Scientist: The target is translation initiation factor IF-1 from Chlorobium luteolum: MAKEEAIEIEGVILEALPNAQFKVKLENSLEVLAHVSGKIRMHYIRILPGDKVKVQISPYDISKGRITYRYK

The starting minibinder is: DINERLARKIARKGKKIGKNIAKEKGLKVKFSSSLDDEGKELTLLFTFTDKDGKPEYFLAFLPVDISKDKFIKIMAEMFDLSEDKIKEYLKQQ

Colleague: Nothing here is measured; every structure and every effect on binding is a model's prediction.

Scientist: If the binder gets glutamine in place of Glu41, aspartate in place of Glu56 and lysine in place of Tyr57, should we expect improvement?

Colleague: No, expect a steep decline, with no reliable pose. Glu41 and Glu56 form salt bridges with the target's Arg41 and Arg46, while Tyr57 lies against its Glu15, Ala16, Phe22, Ile47 and Pro49. Losing a charge, shortening an acid and removing that ring could each contribute.

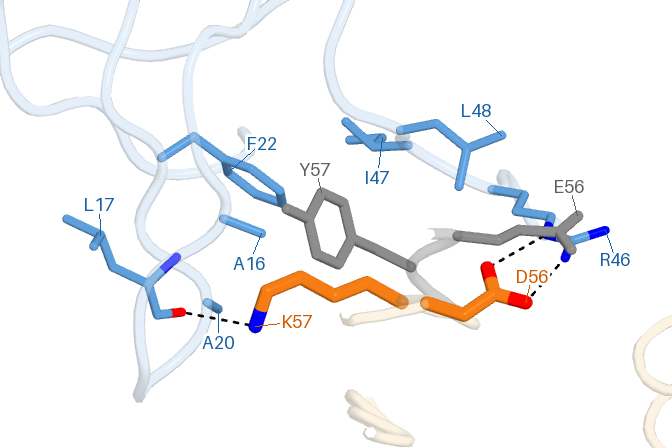
Lys57 and Asp56 near target Phe22, Arg46 and Ile47, with old side chains gray, new ones orange and target residues blue. These views use one predicted model apiece and draw its polar contacts as dashes; the description keeps to bonds found in a majority of the models.

Scientist: What is predicted for glutamine in place of Leu45, aspartate in place of Ala60 and tyrosine in place of Phe61?

Colleague: Decline, a large one, without a dependable pose. Leu45 and Ala60 only graze the target, but Phe61 nestles among its Val36, Arg41, Tyr44 and Ile45. Added polarity may suit these largely hydrophobic surroundings poorly.

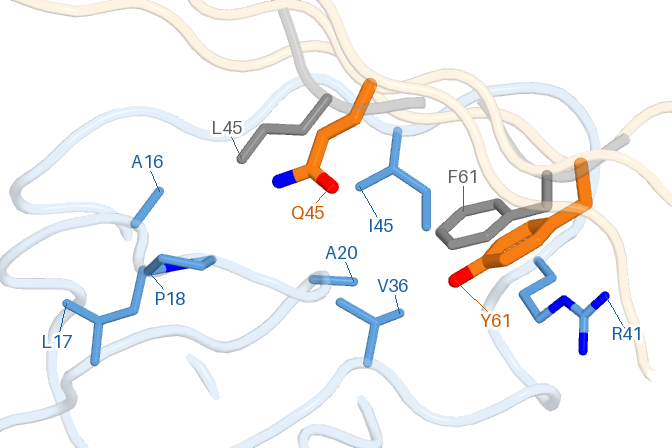
Tyr61 and Gln45 with target Ala16, Pro18, Val36, Arg41 and Ile45.

Scientist: True or false: tryptophan in place of Tyr57, tyrosine in place of Leu59 and tryptophan in place of Met78 would favor predicted binding.

Colleague: False; they would strongly disfavor it, leaving the pose uncertain. The backbones of Tyr57 and Leu59, in the binder's third strand, hydrogen-bond to target Ile47 and Ile45, and Met78 in its second helix meets target Tyr44. Three bulkier side chains may crowd that fit.

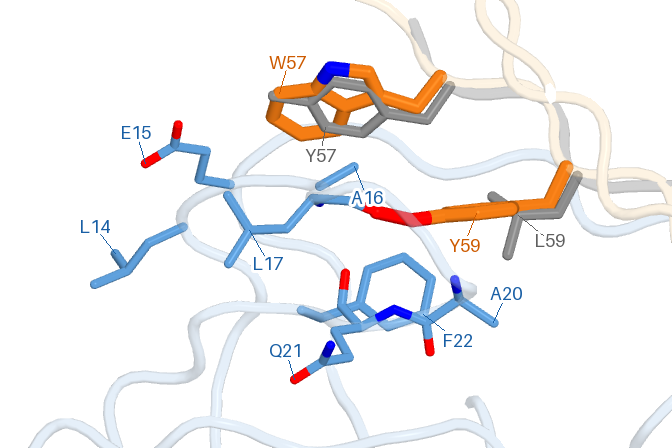
Trp57 and Tyr59 with target Glu15, Ala16 and Phe22.

Scientist: What's the predicted effect of valine in place of Ser34, lysine in place of Pro55 and glutamate in place of Lys68?

Colleague: Positive, so this variant becomes the current lead. Val34, in the first strand, reaches target Asn19, which serine does not steadily touch. Lys55 keeps proline's contact with target Pro49, and position 68 stays out of contact. The binder's Ser32 and Leu45 also settle against target Pro18 and Ala16. Valine's preference for strands may help, though no substitution is isolated.

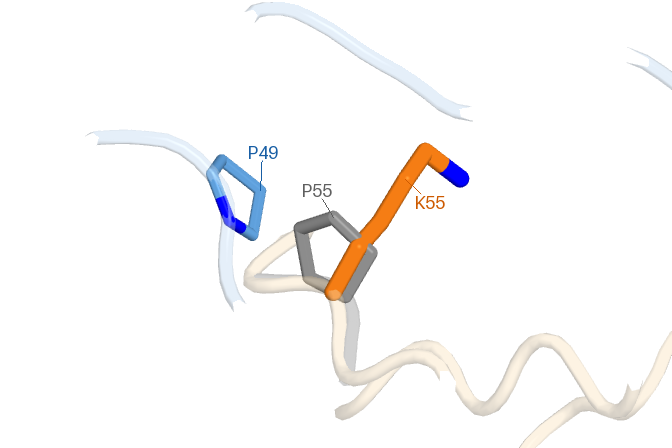
Lysine in place of Pro55, with target Pro49.

Scientist: Better, worse or tie in the predictions: glutamine in place of Leu45, aspartate in place of Thr47 and proline in place of Ala60?

Colleague: Worse by far, with no trustworthy pose. Leu45 now rests on target Ala16, while Thr47 has no steady contact. Proline lacks a backbone NH and could distort the strand between Leu59 and Phe61, both hydrogen-bonded to the target.

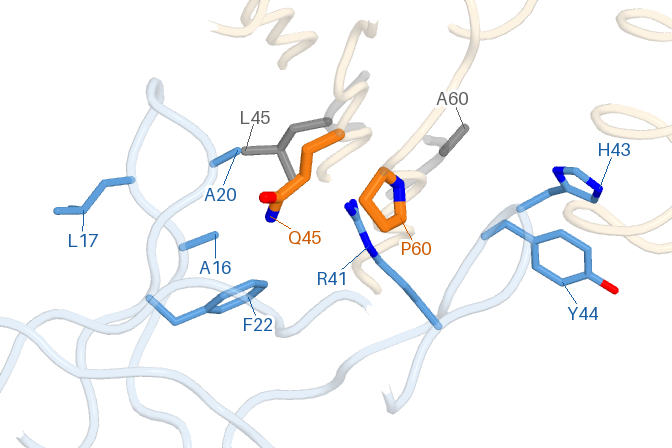
Gln45 and Pro60 laid onto the earlier design's pose, with target Ala16, His43 and Tyr44.

Scientist: Is threonine in place of Val34, proline in place of Lys55 and tryptophan in place of Phe61 a predicted improvement on the current lead?

Colleague: No, it's a step backward. Thr34 only brushes target Asn19, and Pro55 still meets target Pro49. Trp61 keeps phenylalanine's contacts and adds packing against target His43, while the binder's Leu45 gains target Pro18. Extra contacts evidently guarantee nothing, and the cost may lie in undoing the earlier changes at 34 and 55.

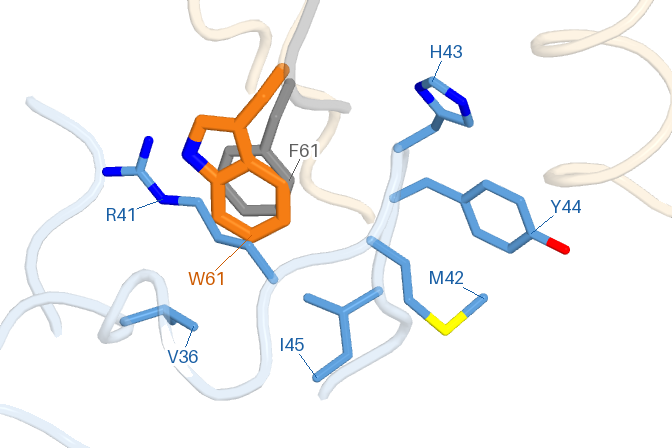
Tryptophan in place of Phe61, with target Val36, Arg41, His43, Tyr44 and Ile45.

Scientist: Should we expect improvement from glutamate in place of Lys40, glutamine in place of Leu45 and proline in place of Ala60?

Colleague: No, expect a sharp decline and no credible pose. Lys40 sits in a binder loop without a lasting target contact, so suspicion falls more on the recurring glutamine and proline pair.

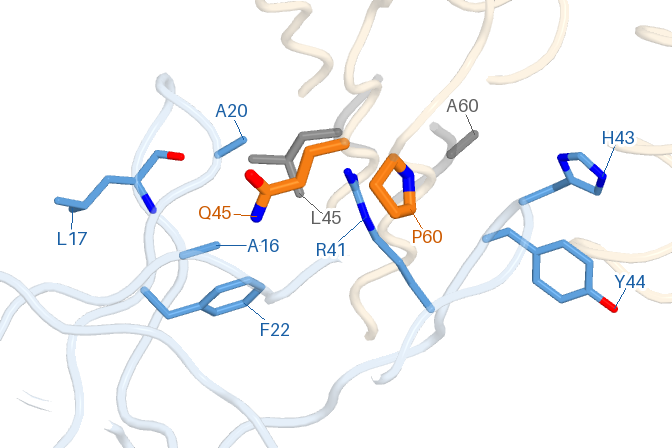
Pro60 and Gln45 overlaid on the earlier design's pose, with target Ala16, His43 and Tyr44.

Scientist: Give me a verdict on the predicted consequence of glutamate in place of Asp37, again with glutamine in place of Leu45 and proline in place of Ala60.

Colleague: Decline, again severe and with the pose unresolved. Asp37 is another loop residue without a steady target partner, and glutamate preserves its charge. The same result with three different companions implicates the shared pair, without separating its members.

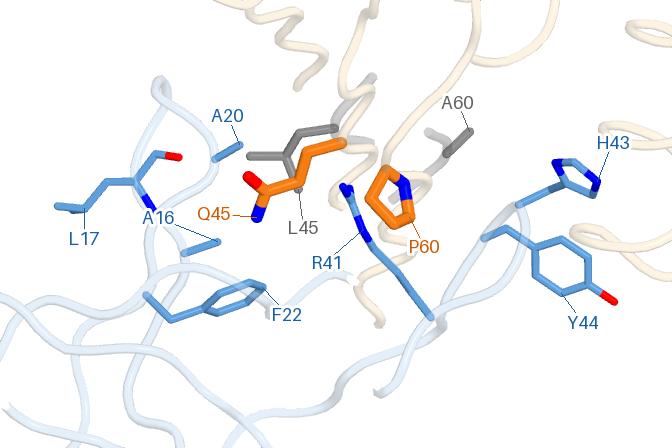
Gln45 and Pro60 placed on the earlier design's pose, with target Ala16, Phe22 and Tyr44.

Scientist: True or false: isoleucine in place of Val34, tryptophan in place of Phe58 and glutamate in place of Met78 should favor binding.

Colleague: False; they are predicted to disfavor it heavily, and no convincing pose emerges. In the current lead these positions touch target Asn19, Arg46 and Tyr44, respectively. The first two grow, and the third puts a charge where methionine meets an aromatic ring. Crowding or poor solvation could be responsible.

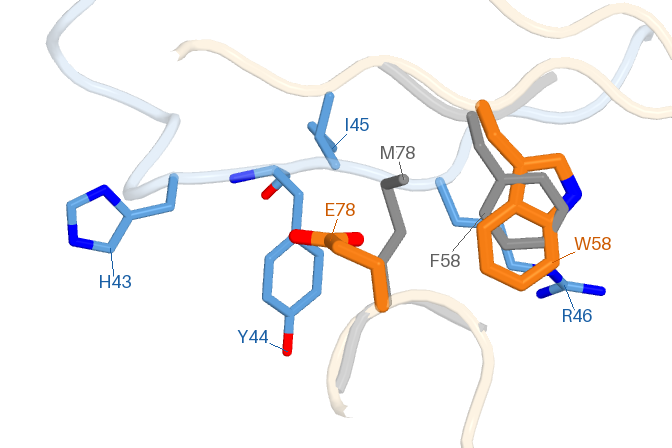
Glu78 and Trp58 laid onto the earlier design's pose, with target Tyr44 and Arg46.

Scientist: What effect is expected from phenylalanine in place of Ser32, isoleucine in place of Leu45 and isoleucine in place of Met78?

Colleague: Negative, strongly so, and the pose is unreliable. Ser32 hydrogen-bonds to the backbone of target Pro18, which a phenylalanine side chain cannot do. The isoleucines stay hydrophobic but branch closer to the backbone, perhaps fitting less well against target Ala16 and Tyr44.

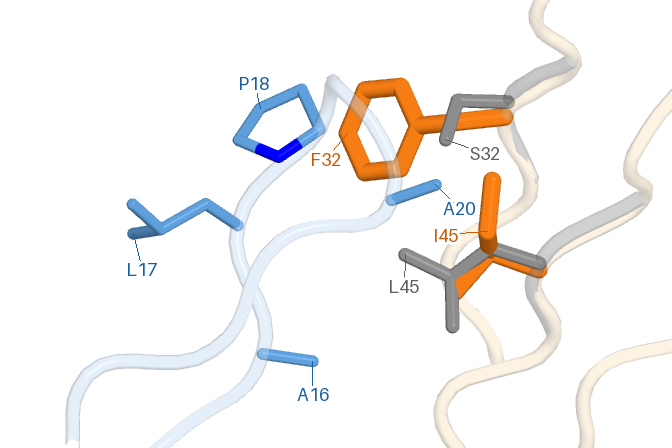
Ile45 and Phe32 with target Ala16, Leu17, Pro18 and Ala20.

Scientist: Tag the prediction for arginine in place of Leu6, alanine in place of Lys9 and glutamine in place of Leu45: better, worse or tie?

Colleague: Worse. Positions 6 and 9, in the first helix, make no steady target contact before or after. Gln45 trades packing on target Ala16 for hydrogen bonds to the backbone of target Leu17 and Ala20, and the binder's Leu59 gains that Ala20. However, Ser32 loses its hold on target Pro18, and Lys55 leaves target Pro49. Glutamine can thus be accommodated, making proline the likelier culprit in their pairing.

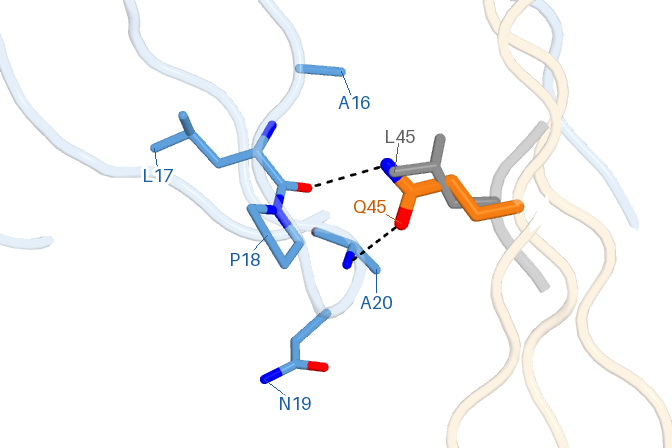
Glutamine in place of Leu45, with target Ala16, Leu17, Pro18 and Ala20.

Scientist: Is leucine in place of Thr43, phenylalanine in place of Leu45 and isoleucine in place of Leu59 expected to improve on the current lead?

Colleague: No, it's a long step backward. Leu43 presses on target Ala20, which threonine only skims, and Phe45 shifts from target Ala16 to Ala20 and Phe22. Ile59 adds packing on target Val36 and Ile45. Yet the binder's Ser32 loses target Pro18, and Glu41 loses its salt bridge, suggesting that the extra bulk displaces useful contacts.

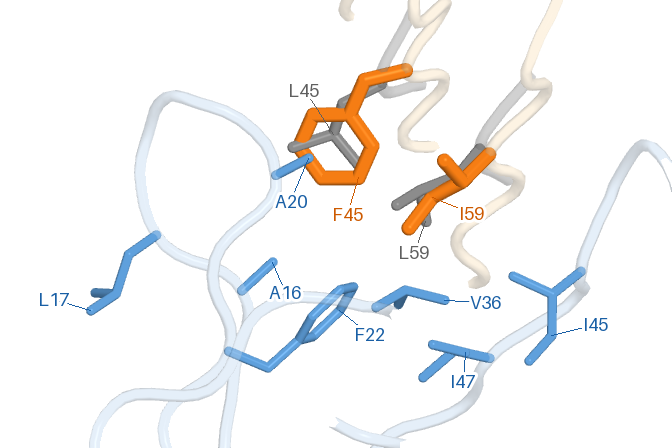
Ile59 and Phe45 with target Ala20, Phe22, Val36 and Ile45.

Scientist: With arginine in place of Lys55, methionine in place of Phe61 and leucine in place of Ile74, should we expect improvement?

Colleague: No, expect a major decline. Arg55 still touches target Pro49, and position 74 moves from target His43 to Tyr44. Met61 keeps the backbone hydrogen bond to target His43 but none of phenylalanine's packing. The Glu41 salt bridge and Ser32's packing vanish too. The missing ring is a plausible cause.

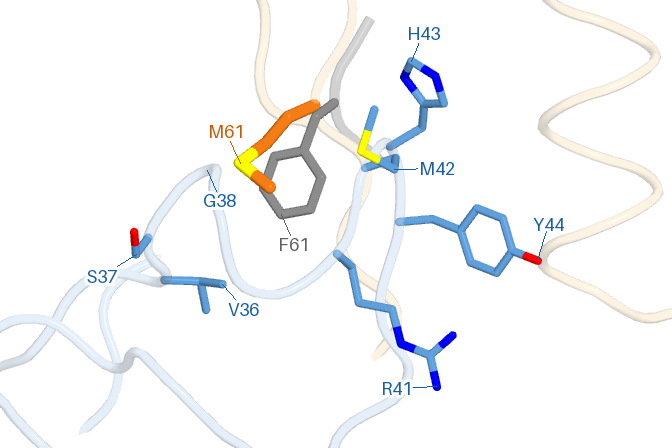
Methionine in place of Phe61, with target Val36, Arg41, His43 and Tyr44.

Scientist: What's the forecast for arginine in place of Lys25, valine in place of Leu42 and arginine in place of Lys55?

Colleague: Improvement, and this becomes the current lead. Neither position 25, in the first helix, nor 42, in the second strand, steadily touches the target in either form. Arg55 retains target Pro49 and adds a salt bridge to target Glu15, plausibly through its longer reach. That may explain the gain, though the bridge is absent in the previous Arg55 variant.

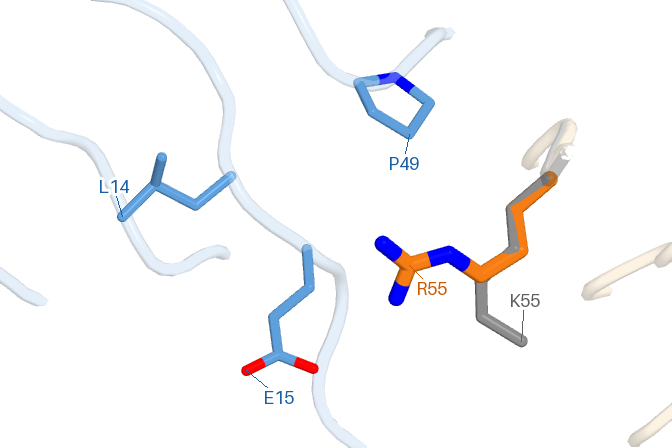
Arginine in place of Lys55, with target Leu14, Glu15 and Pro49.

Scientist: True or false: glutamate in place of Val34, lysine in place of Arg55 and alanine in place of Lys91 would favor modelled binding.

Colleague: False; they would disfavor it greatly. Glu34 still meets target Asn19, and position 91, in the third helix, remains out of contact. Lys55 loses the bridge to target Glu15 and scarcely reaches target Pro49. Since an earlier lead carries lysine there, the other substitutions may share the blame.

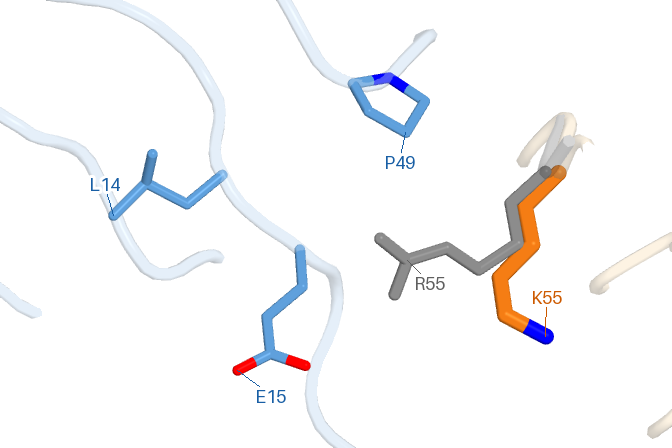
Lysine in place of Arg55, with target Leu14, Glu15 and Pro49.

Scientist: What's the predicted effect of alanine in place of Glu41, phenylalanine in place of Tyr57 and phenylalanine in place of Glu77?

Colleague: Negative by a wide margin, with no reliable pose. Alanine cannot pair with target Arg41, and Phe57 lacks the hydroxyl that presumably hydrogen-bonds to the backbone of target Ala16. Phe77 replaces an acid lying against target Tyr44. Their separate costs are unknown.

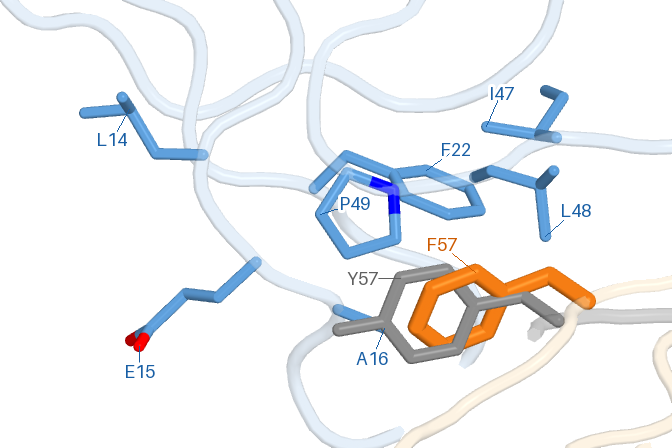
Phenylalanine in place of Tyr57, with target Glu15, Ala16, Phe22, Ile47 and Pro49.

Scientist: Which design comes out best overall?

Colleague: The current lead, which carries Arg25, Val34, Val42, Arg55 and Glu68. It is predicted to bind far better than the start, with a confidently modelled interface: DINERLARKIARKGKKIGKNIAKERGLKVKFSSVLDDEGKEVTLLFTFTDKDGKREYFLAFLPVDISEDKFIKIMAEMFDLSEDKIKEYLKQQ

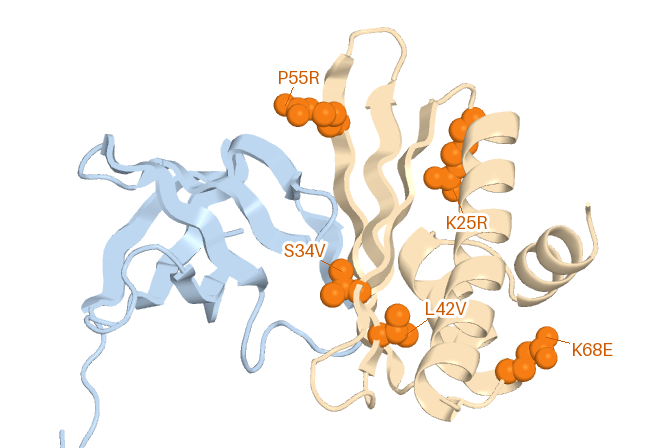
The final complex, with the target pale blue, the binder pale orange and side chains that differ from the start as orange spheres.

Scientist: So what does this target want from a binder?

Colleague: The predictions favor a strand whose backbone pairs with target His43, Ile45 and Ile47. Along it, the binder wants tyrosine at 57, leucine at 59 and phenylalanine at 61 for the hydrophobic surface around target Phe22 and Val36, with Phe58 against target Arg46. They favor complementary charges: binder Glu41, Glu56 and Arg55 facing target Arg41, Arg46 and Glu15.

Small, polar Ser32 and hydrophobic Val34 and Leu45 suit the target's stretch from Ala16 to Asn19, while binder Ile74, Glu77 and Met78 cover its His43 and Tyr44. Because the substitutions come in groups, individual preferences remain inferences. Still, the predictions argue against proline in the middle of the pairing strand, removing its aromatic rings, giving up salt bridges, and adding bulk that gains new contacts at the expense of established ones.